The target was an NLP/P60 protein from leotiomyceta, possibly a single domain of it.

Target sequence: MKVTQIIAYLALGTSAAYALPTDEIEARANLPGLNAVQTKYANAIIAQAKKDGVGAHGCQAGIATAMVESSIIMYANNAVPASLKYPHDRVGSDHDSIGLFQQRASIYKNIACDMGAACSAGQFFTEMKRVSGWKTMAVGTLCQKVQRSAYPDRYAKQVGLATNVCKAGGL

Starting minibinder sequence: QDFLSEEERKALLAYIEENLEVMLAFAKEANAKKFEKQVKAMQKKAEKIDVSDPQAMDKLAKQFIKLWKEYVKLMQ

Structure prediction before any mutation:
């Protein structure tokens, strides 16, 4: 396994479920403030942020949102029987919300994507890019607009953590 | 009632195959040889599975979730 082959593999756009950084021991260490399971998902969100070209700002929005919505763990939901067939850390009961971003299955109908860390982050970033002024809007406000939450302050409280996490992941 | 539709089974199989590649890379980097063997065995099973068979796919999903739980334990 050579660094150049790993870089070429990553550069060729391997799809969802993006592999962990394979060339550094630090890439296996937990991201700041996260445990091992959270780190795996956060690394996938960061990799998707890089792939989608959303920069540090978009990465921070993705991480902050996942922290608020799921504490960066994978949720299935009994209301979505298909979600139970995918790996998950917990089973939630909030409407038909599933995954790291608590995406509603009635809206985000690709359940495999909703239950995938990279793919669901990509769905978040797609919606984020549709928010006018997303590049300069305060991260907490941006998260609130994407998620259409009644509680915008919740995301702002996670921006410090999200900044540290994204920076450690190279954003 | 517990079984997925054909479209859902195809999506699940693709998901399983992609994540097995991730798990294989981890197993090699962590030098987890027993787990690497388990991942490769699952890859062969996924390659040969009849996606049109709902019972076979449900069994594969359960086996994959069990393998994923082992993966999580190894990361701790």
């Amino acid at each position: 396994m050579k660094v150049t082959q790993i870089i070429a593999y990553l550069a060729l756009g391997t799809s969802a479920a993006y592999a962990l950084p394979t060339d550094e021991i630090e890439a296996r260490a937990n991201l700041p403030g996260l445990n091992a399971v959270q780190t795996k998902y956060a690394n996938a969100i960061i990799a998707q942020a890089k792939k989608d070209g959303v920069g540090a700002h978009g990465c921070q929005a993705g991480i902050a949102t996942a922290m608020v919505e799921s504490s960066i763990i994978m949720y299935a939901n009994n209301a979505v029987p298909a979600s139970l067939k995918y790996p998950h850390d917990r089973v939630g009961s909030d409407h038909d919300s599933i995954g790291l971003f608590q995406q509603r299955a009635s809206i985000y109908k690709n359940i495999a994507c909703d239950m995938g860390a990279a793919c669901s982050a990509g769905q978040f970033f797609t919606e984020m890019k549709r928010v006018s002024g997303w590049k300069t809007m305060a991260v907490g406000t941006l998260c609130q607009k994407v998620q259409r939450s009644a509680y915008p302050d919740r995301y702002a409280k996670q921006v410090g953590l999200a900044t540290n996490v994204c920076k450690a992941g190279g954003l | 009632q517990d079984f997925l539709s054909e479209e859902e089974r195809k999506a699940l199989l693709a998901y399983i195959e992609e994540n097995l590649e991730v798990m294989l890379a981890f197993a090699k980097e962590a030098n987890a040889k027993k787990f690497e063997k388990q991942v490769k065995a699952m890859q062969k099973k996924a390659e040969k599975i009849d996606v049109s068979d709902p019972q076979a796919m449900d069994k594969l999903a359960k086996q994959f979730i069990k393998l994923w739980k082992e993966y999580v334990k190894l990361m701790q």

All structures and effects on binding described here came from computational predictions of the complex, and none was measured.

## Step 1: I65V

Ile65, in the binder's third helix, lay against the target's Lys85, Tyr86 and Pro87. With I65V, the design was predicted to bind far worse than the starting sequence and could no longer be placed reliably on the target. Valine is one carbon shorter than isoleucine, so it may have fallen short of this surface while offering no polar interaction in exchange.

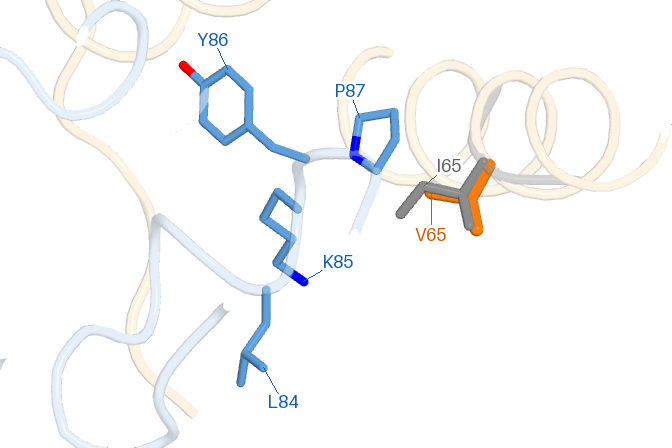
The I65V substitution beside the target's Lys85, Tyr86 and Pro87, with the old side chain in gray, the new one in orange and target residues in blue. The close-ups each come from a single predicted structure, whose polar contacts are dashed; the discussion ignores those that don't recur across predictions.

## Step 2: M75E

M75E replaced a methionine near the end of helix 3 that rested against the target's Lys40. This variant was predicted to bind better and became the parent sequence, the design on which further substitutions were made. The binder shifted on the target, and Glu75 formed a salt bridge with Lys40. Methionine could offer the lysine only nonpolar contact, so pairing the charges probably accounted for the gain.

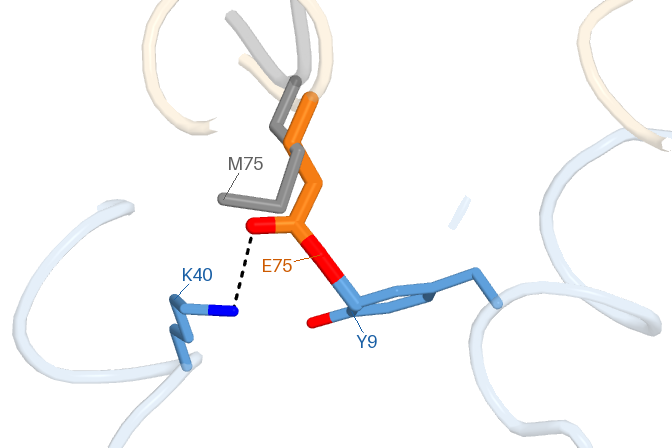
M75E with the target's Tyr9 and Lys40.

## Step 3: A25I

Ala25, in the binder's first helix, had no consistent contact with the target. The A25I variant was predicted to bind far worse than the parent sequence, and no dependable binding arrangement emerged. The contacts did not explain this. One possibility is that isoleucine, which branches close to the backbone and favors helices less than alanine does, disturbed the binder's own structure.

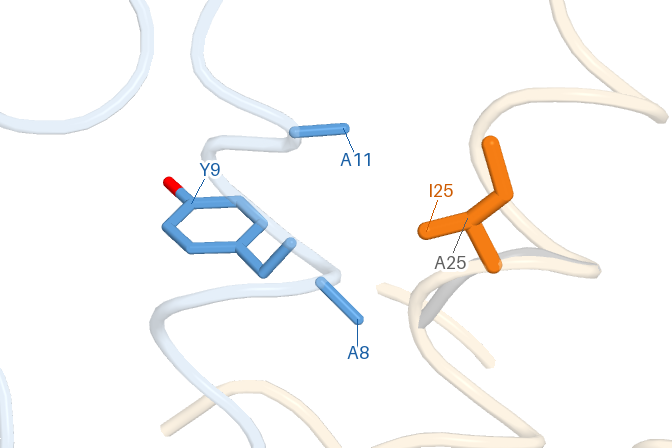
A25I with the target's Ala8, Tyr9 and Ala11.

## Step 4: I65N

I65N put a polar amide in place of the isoleucine that touched the target's Lys85, Tyr86 and Pro87. The result was predicted to bind better, so the parent sequence now carried M75E/I65N.

Asn65 kept the contact with Pro87 and formed a hydrogen bond to the backbone of Lys85. The binder also moved, bringing its Tyr71 against the target's Lys40. Exposed backbone offers polar groups that neither isoleucine nor valine can pair with, which may be why asparagine suited a position that had looked hydrophobic.

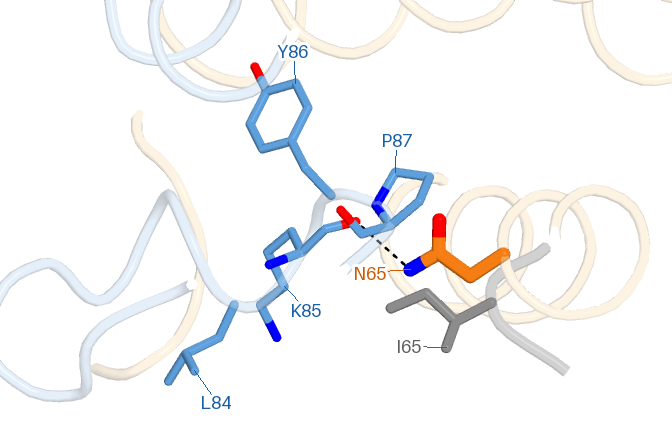
I65N with the target's Leu84, Lys85, Tyr86 and Pro87.

## Step 5: F64L

The neighboring binder residue, Phe64, sat against the target's Pro87. F64L was predicted to bind far worse than the parent sequence. Leu64 still reached Pro87, but the binder shifted and Asn65 lost its hydrogen bond to the Lys85 backbone. New contacts, from the binder's Trp68 to the target's Tyr41 and from its Val72 to the target's Ala36, evidently did not compensate. Aromatic rings stack well on proline, and the flat face of phenylalanine may have held helix 3 in a position that leucine could not maintain.

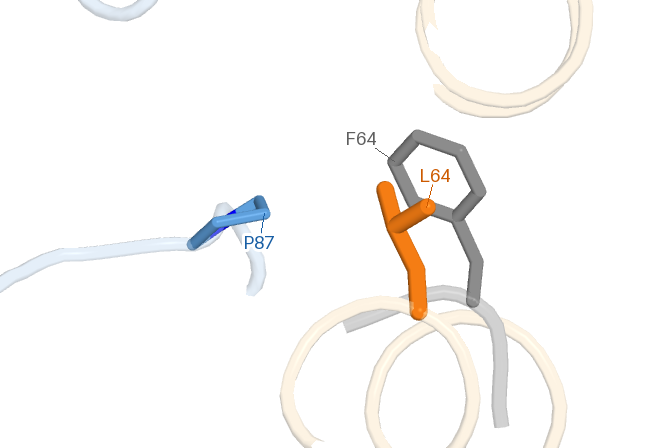
F64L with the target's Pro87.

## Step 6: L12V

Leu12, in helix 1, touched the target's Tyr86 and shared a backbone hydrogen bond with it. Shortening it with L12V gave a design that was predicted to bind far worse, with no reliable placement on the target. Valine has the same backbone groups as leucine, so the side chain presumably mattered, either by reaching Tyr86 or by keeping the helix in position for that bond.

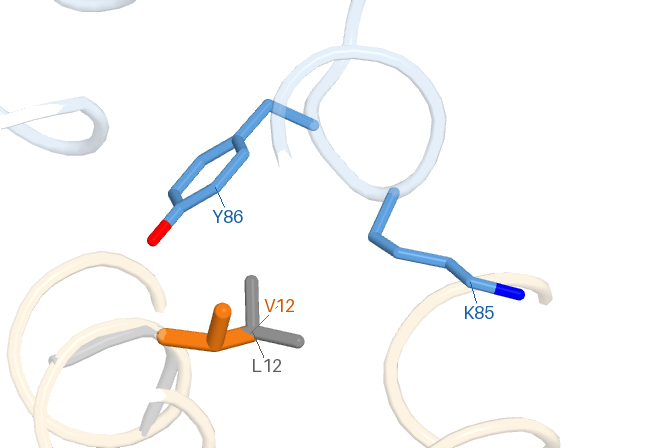
L12V with the target's Lys85 and Tyr86.

## Step 7: D58K

D58K reversed the charge of Asp58, a helix 3 residue that formed a salt bridge with the target's Lys85. The variant was predicted to bind far worse than the parent sequence, and its position on the target became uncertain. The likely cause was electrostatic, since the substitution both removed an attraction and would have set one positive charge beside another.

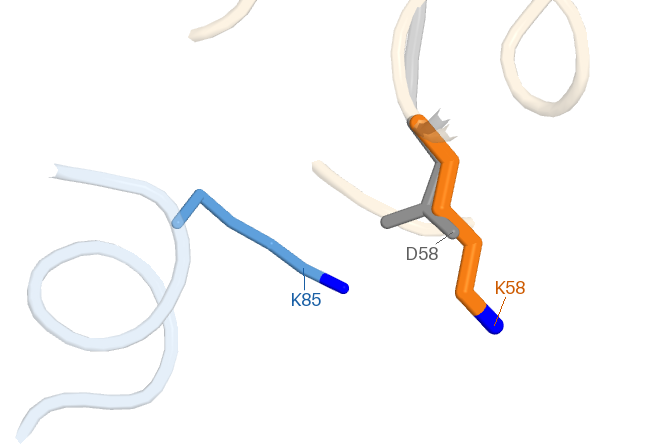
D58K with the target's Lys85.

## Step 8: N65E

Asn65 was hydrogen bonded to the backbone of the target's Lys85 and in contact with Pro87. After N65E, the design was predicted to bind far worse and had no trustworthy modelled complex. Glutamate is longer than asparagine, and its charged side chain cannot donate a hydrogen bond to a backbone carbonyl. It would also be costly to shield from water. Together with the valine and asparagine results, this suggested that the site favored a short, neutral amide specifically.

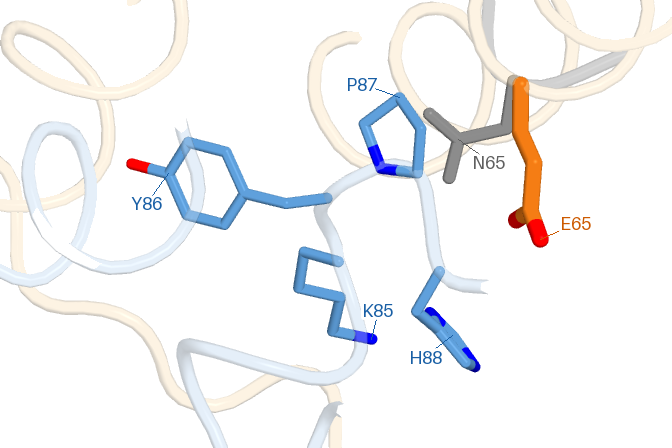
N65E with the target's Lys85, Tyr86, Pro87 and His88.

## Step 9: S5P/L12N/Y71F

S5P/L12N/Y71F changed three parts of the binder. Ser5, in the opening loop, had no regular target contact. Leu12 lay against the target's Tyr86 and Tyr71 against its Lys40, each with a backbone hydrogen bond as well. The combination was predicted to bind far worse, and the binder found no convincing position.

Losing the leucine was a plausible cause, given the earlier valine result. However, proline also restricts the backbone and phenylalanine lacks tyrosine's hydroxyl, and these effects could not be separated.

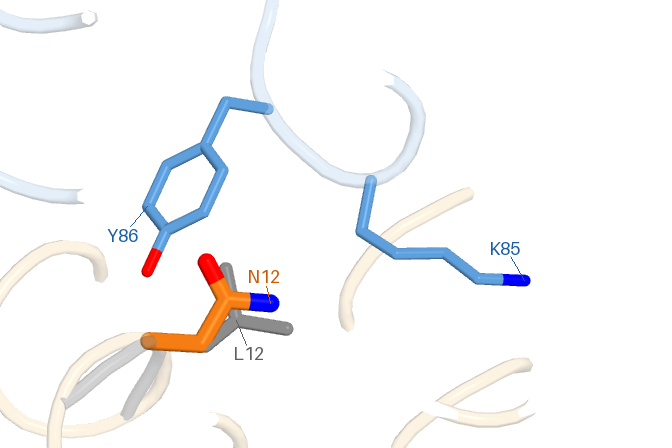
L12N with the target's Lys85 and Tyr86.

## Step 10: Y15R/E29H/N31R

Tyr15, in helix 1, nestled among the target's Tyr86, Pro87, Ala112 and Met115 and made a hydrogen bond to the Met115 backbone. The binder's Glu29 only grazed the target's Tyr9, and the loop residue Asn31 had no lasting contact. Y15R/E29H/N31R was predicted to bind far worse than the parent sequence and yielded no reliable complex. Position 15 had the most to lose, and a flexible, charged arginine seemed a poor match for its largely nonpolar surroundings, although this step did not isolate it.

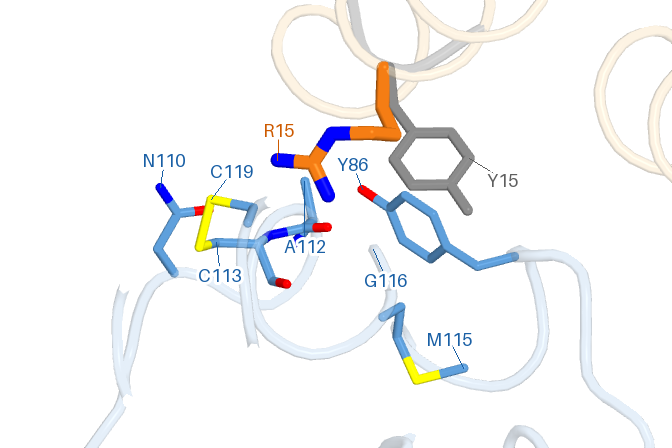
Y15R with the target's Tyr86, Ala112, Met115 and Gly116.

## Step 11: L12Y

L12Y placed an aromatic ring where the binder's Leu12 had its contact and backbone hydrogen bond with the target's Tyr86. This design was predicted to bind far worse.

Tyr12 touched both Lys85 and Tyr86 and formed a hydrogen bond to the Lys85 backbone. The binder shifted, however, and its Tyr15 lost the hydrogen bond to the target's Met115. Added contacts at one position apparently came at the expense of the fit nearby. Since smaller and larger replacements both scored poorly, leucine's size and shape probably helped set how helix 1 lay on the target.

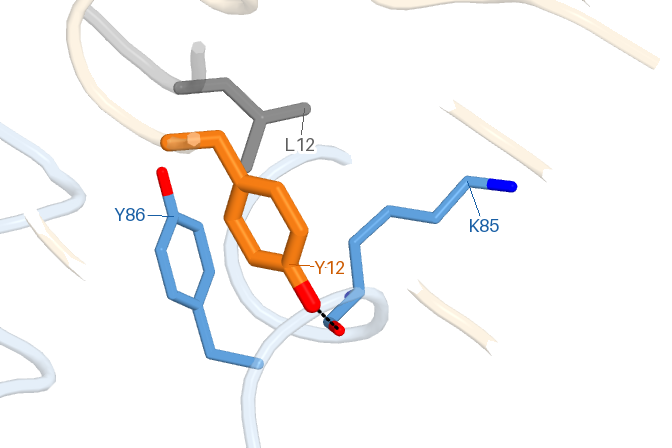
L12Y with the target's Lys85 and Tyr86.

## Step 12: Y15S

Y15S kept a hydroxyl at binder position 15 but removed the ring that met the target's Tyr86, Pro87, Ala112 and Met115. The variant was predicted to bind far worse than the parent sequence, and where it would sit was unclear. Serine was probably too short either to fill the space or to carry its hydroxyl to the Met115 backbone.

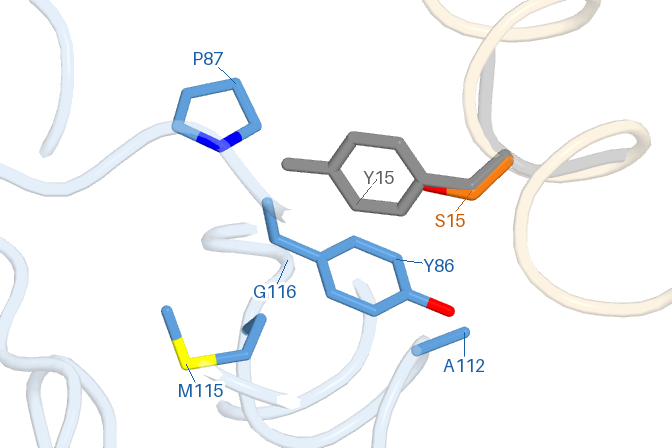
Y15S with the target's Tyr86, Pro87, Ala112, Met115 and Gly116.

## Step 13: A11V/V22F/A25E

A11V/V22F/A25E enlarged three side chains along helix 1. Ala11 made only glancing contact with the target's Tyr86 and Ala112, while Val22 and Ala25 had no persistent partner. The design was predicted to bind far better, and all three substitutions joined M75E/I65N in the parent sequence.

Val11 now pressed against the target's Ala112, Phe22 lay against Lys40, and Glu25 formed a salt bridge with Arg28. The binder also resettled. Its Asp2 gained a backbone hydrogen bond with Lys85 and its Leu4 reached Tyr86, while Tyr15 moved its hydrogen bond from the backbone of Met115 to that of Ala112. The backbone hydrogen bonds linking Leu12 to Tyr86 and Asn65 to Lys85 were lost.

The gain probably came from engaging more of helix 1, though no single substitution could be credited. The contrast with A25I suggested that position 25 had room for a larger residue of suitable shape and chemistry.

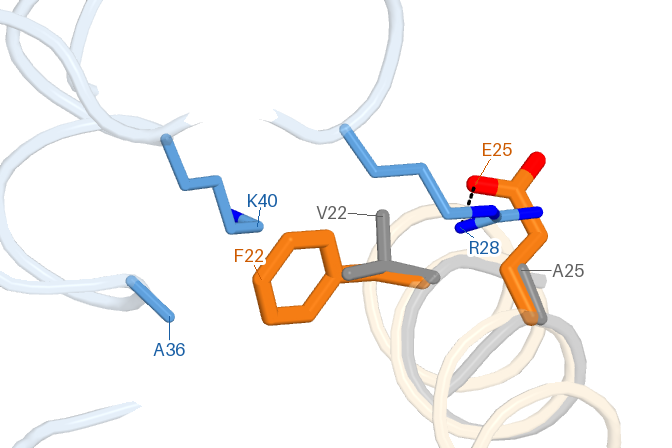
V22F and A25E with the target's Arg28, Ala36 and Lys40.

## Step 14: Y15A

In the new parent sequence, Tyr15 touched the target's Tyr86, Pro87, Ala112, Met115 and Gly116, with a hydrogen bond to the Ala112 backbone. Y15A was predicted to bind far worse. A complex could still be modelled, but Ala15 reached only Pro87. The substitution likely left the pocket mostly empty, and the contacts added in the previous step did not make the tyrosine dispensable.

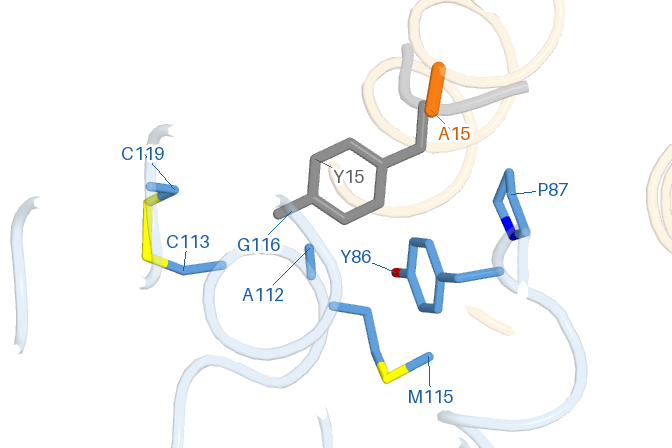
Y15A with the target's Tyr86, Pro87, Ala112, Met115 and Gly116.

## Step 15: E29R

Glu29, in helix 1, now just brushed the target's Arg28. With the charge reversal E29R, the design was predicted to bind about as well as the parent sequence, which was retained. Arg29 made contact with the target's Glu24 and Arg28 but brought its positive charge close to the latter. Extra contact and repulsion may have cancelled, or this peripheral position may simply have mattered little. Unlike Asp58, it had no salt bridge to lose.

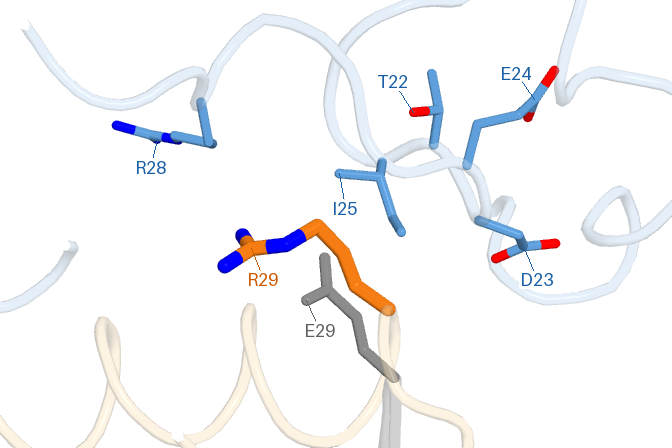
E29R with the target's Glu24, Ile25 and Arg28.

## Step 16: Y15H

Y15H put a smaller, more polar ring in place of the tyrosine that spanned the target's Tyr86, Pro87, Ala112, Met115 and Gly116 and bonded to the Ala112 backbone. The variant was predicted to bind worse than the parent sequence, though the drop was smaller than with alanine. His15 touched only Pro87, and the binder's Leu4 lost contact with the target's Ala82. A ring may have preserved some of the fit, but histidine apparently lacked the reach to cross the pocket.

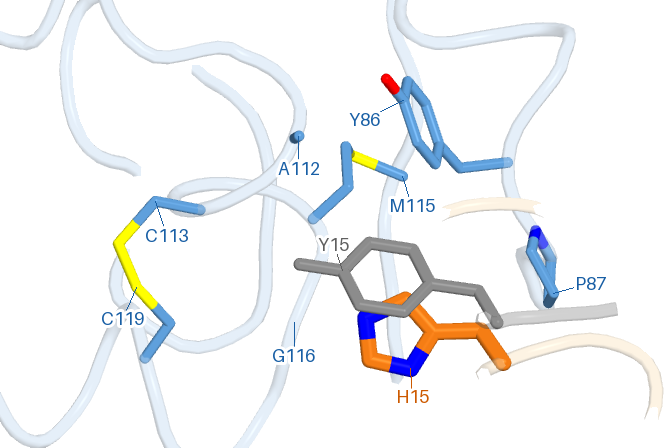
Y15H with the target's Tyr86, Pro87, Ala112, Met115 and Gly116.

## Step 17: F64K/Y71L/E75N

F64K/Y71L/E75N altered helix 3. Phe64 rested on the target's Pro87, Tyr71 lightly touched Ala36 and Val37, and Glu75 now lay against Ala36. The combination was predicted to bind far worse, with no credible placement on the target, and was not carried forward. Putting a charged lysine in place of the ring on Pro87 was a likely contributor, consistent with F64L, but the other two substitutions may also have played a part.

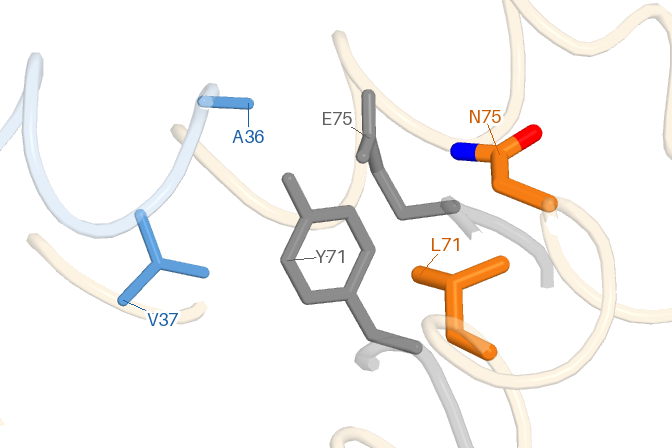
E75N and Y71L with the target's Ala36 and Val37.

## The final design

The best design came from step 13 and carried A11V/V22F/A25E/I65N/M75E. It was predicted to bind far better than the starting sequence, and its interface was modelled with confidence.

Final sequence: QDFLSEEERKVLLAYIEENLEFMLEFAKEANAKKFEKQVKAMQKKAEKIDVSDPQAMDKLAKQFNKLWKEYVKLEQ

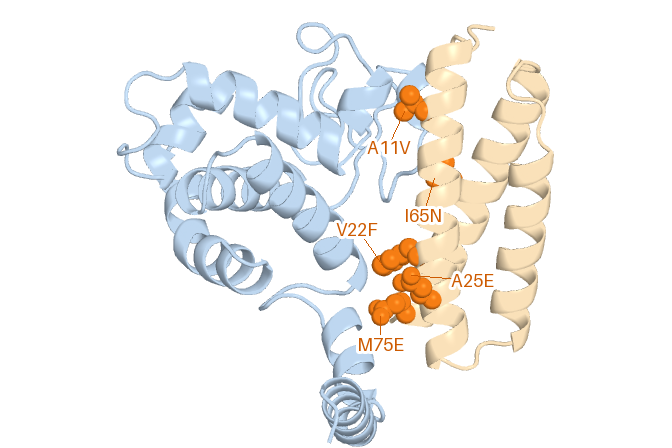
The whole final complex, with the target in pale blue, the binder in pale orange and side chains that differ from the start as orange spheres.

## What the predictions favor

The predictions favored a binder that held the target's stretch from Lys85 to His88 with both helix 1 and helix 3. On helix 1, this called for leucine at position 12 against Tyr86, and for a long aromatic side chain with a hydroxyl at position 15, reaching from Pro87 to Ala112 and Met115. On helix 3, it called for an acid at position 58 to pair with Lys85, an aromatic ring at position 64 against Pro87, and a short, neutral amide at position 65. In the final complex, Asn65 was hydrogen bonded to the backbone of the target's Tyr86 and His88.

Extending the interface from this center was also favored. The binder's Val11 against Ala112, Phe22 against Lys40 and Glu25 paired with Arg28 helped as a group. Glu75 helped when introduced, although its salt bridge with Lys40 was absent from the final complex. There the target's Lys40 was also met by the binder's Asn19 and Trp68, neither of which was varied.

The predictions argued against shortening Tyr15, making Leu12 smaller or larger, removing the ring at position 64, or placing a positive charge at position 58. Valine or glutamate at position 65 and isoleucine at position 25 were also disfavored. Even conservative substitutions near the target's Tyr86 and Pro87 were predicted to cost a great deal, whereas position 29, at the edge, tolerated a reversal of charge.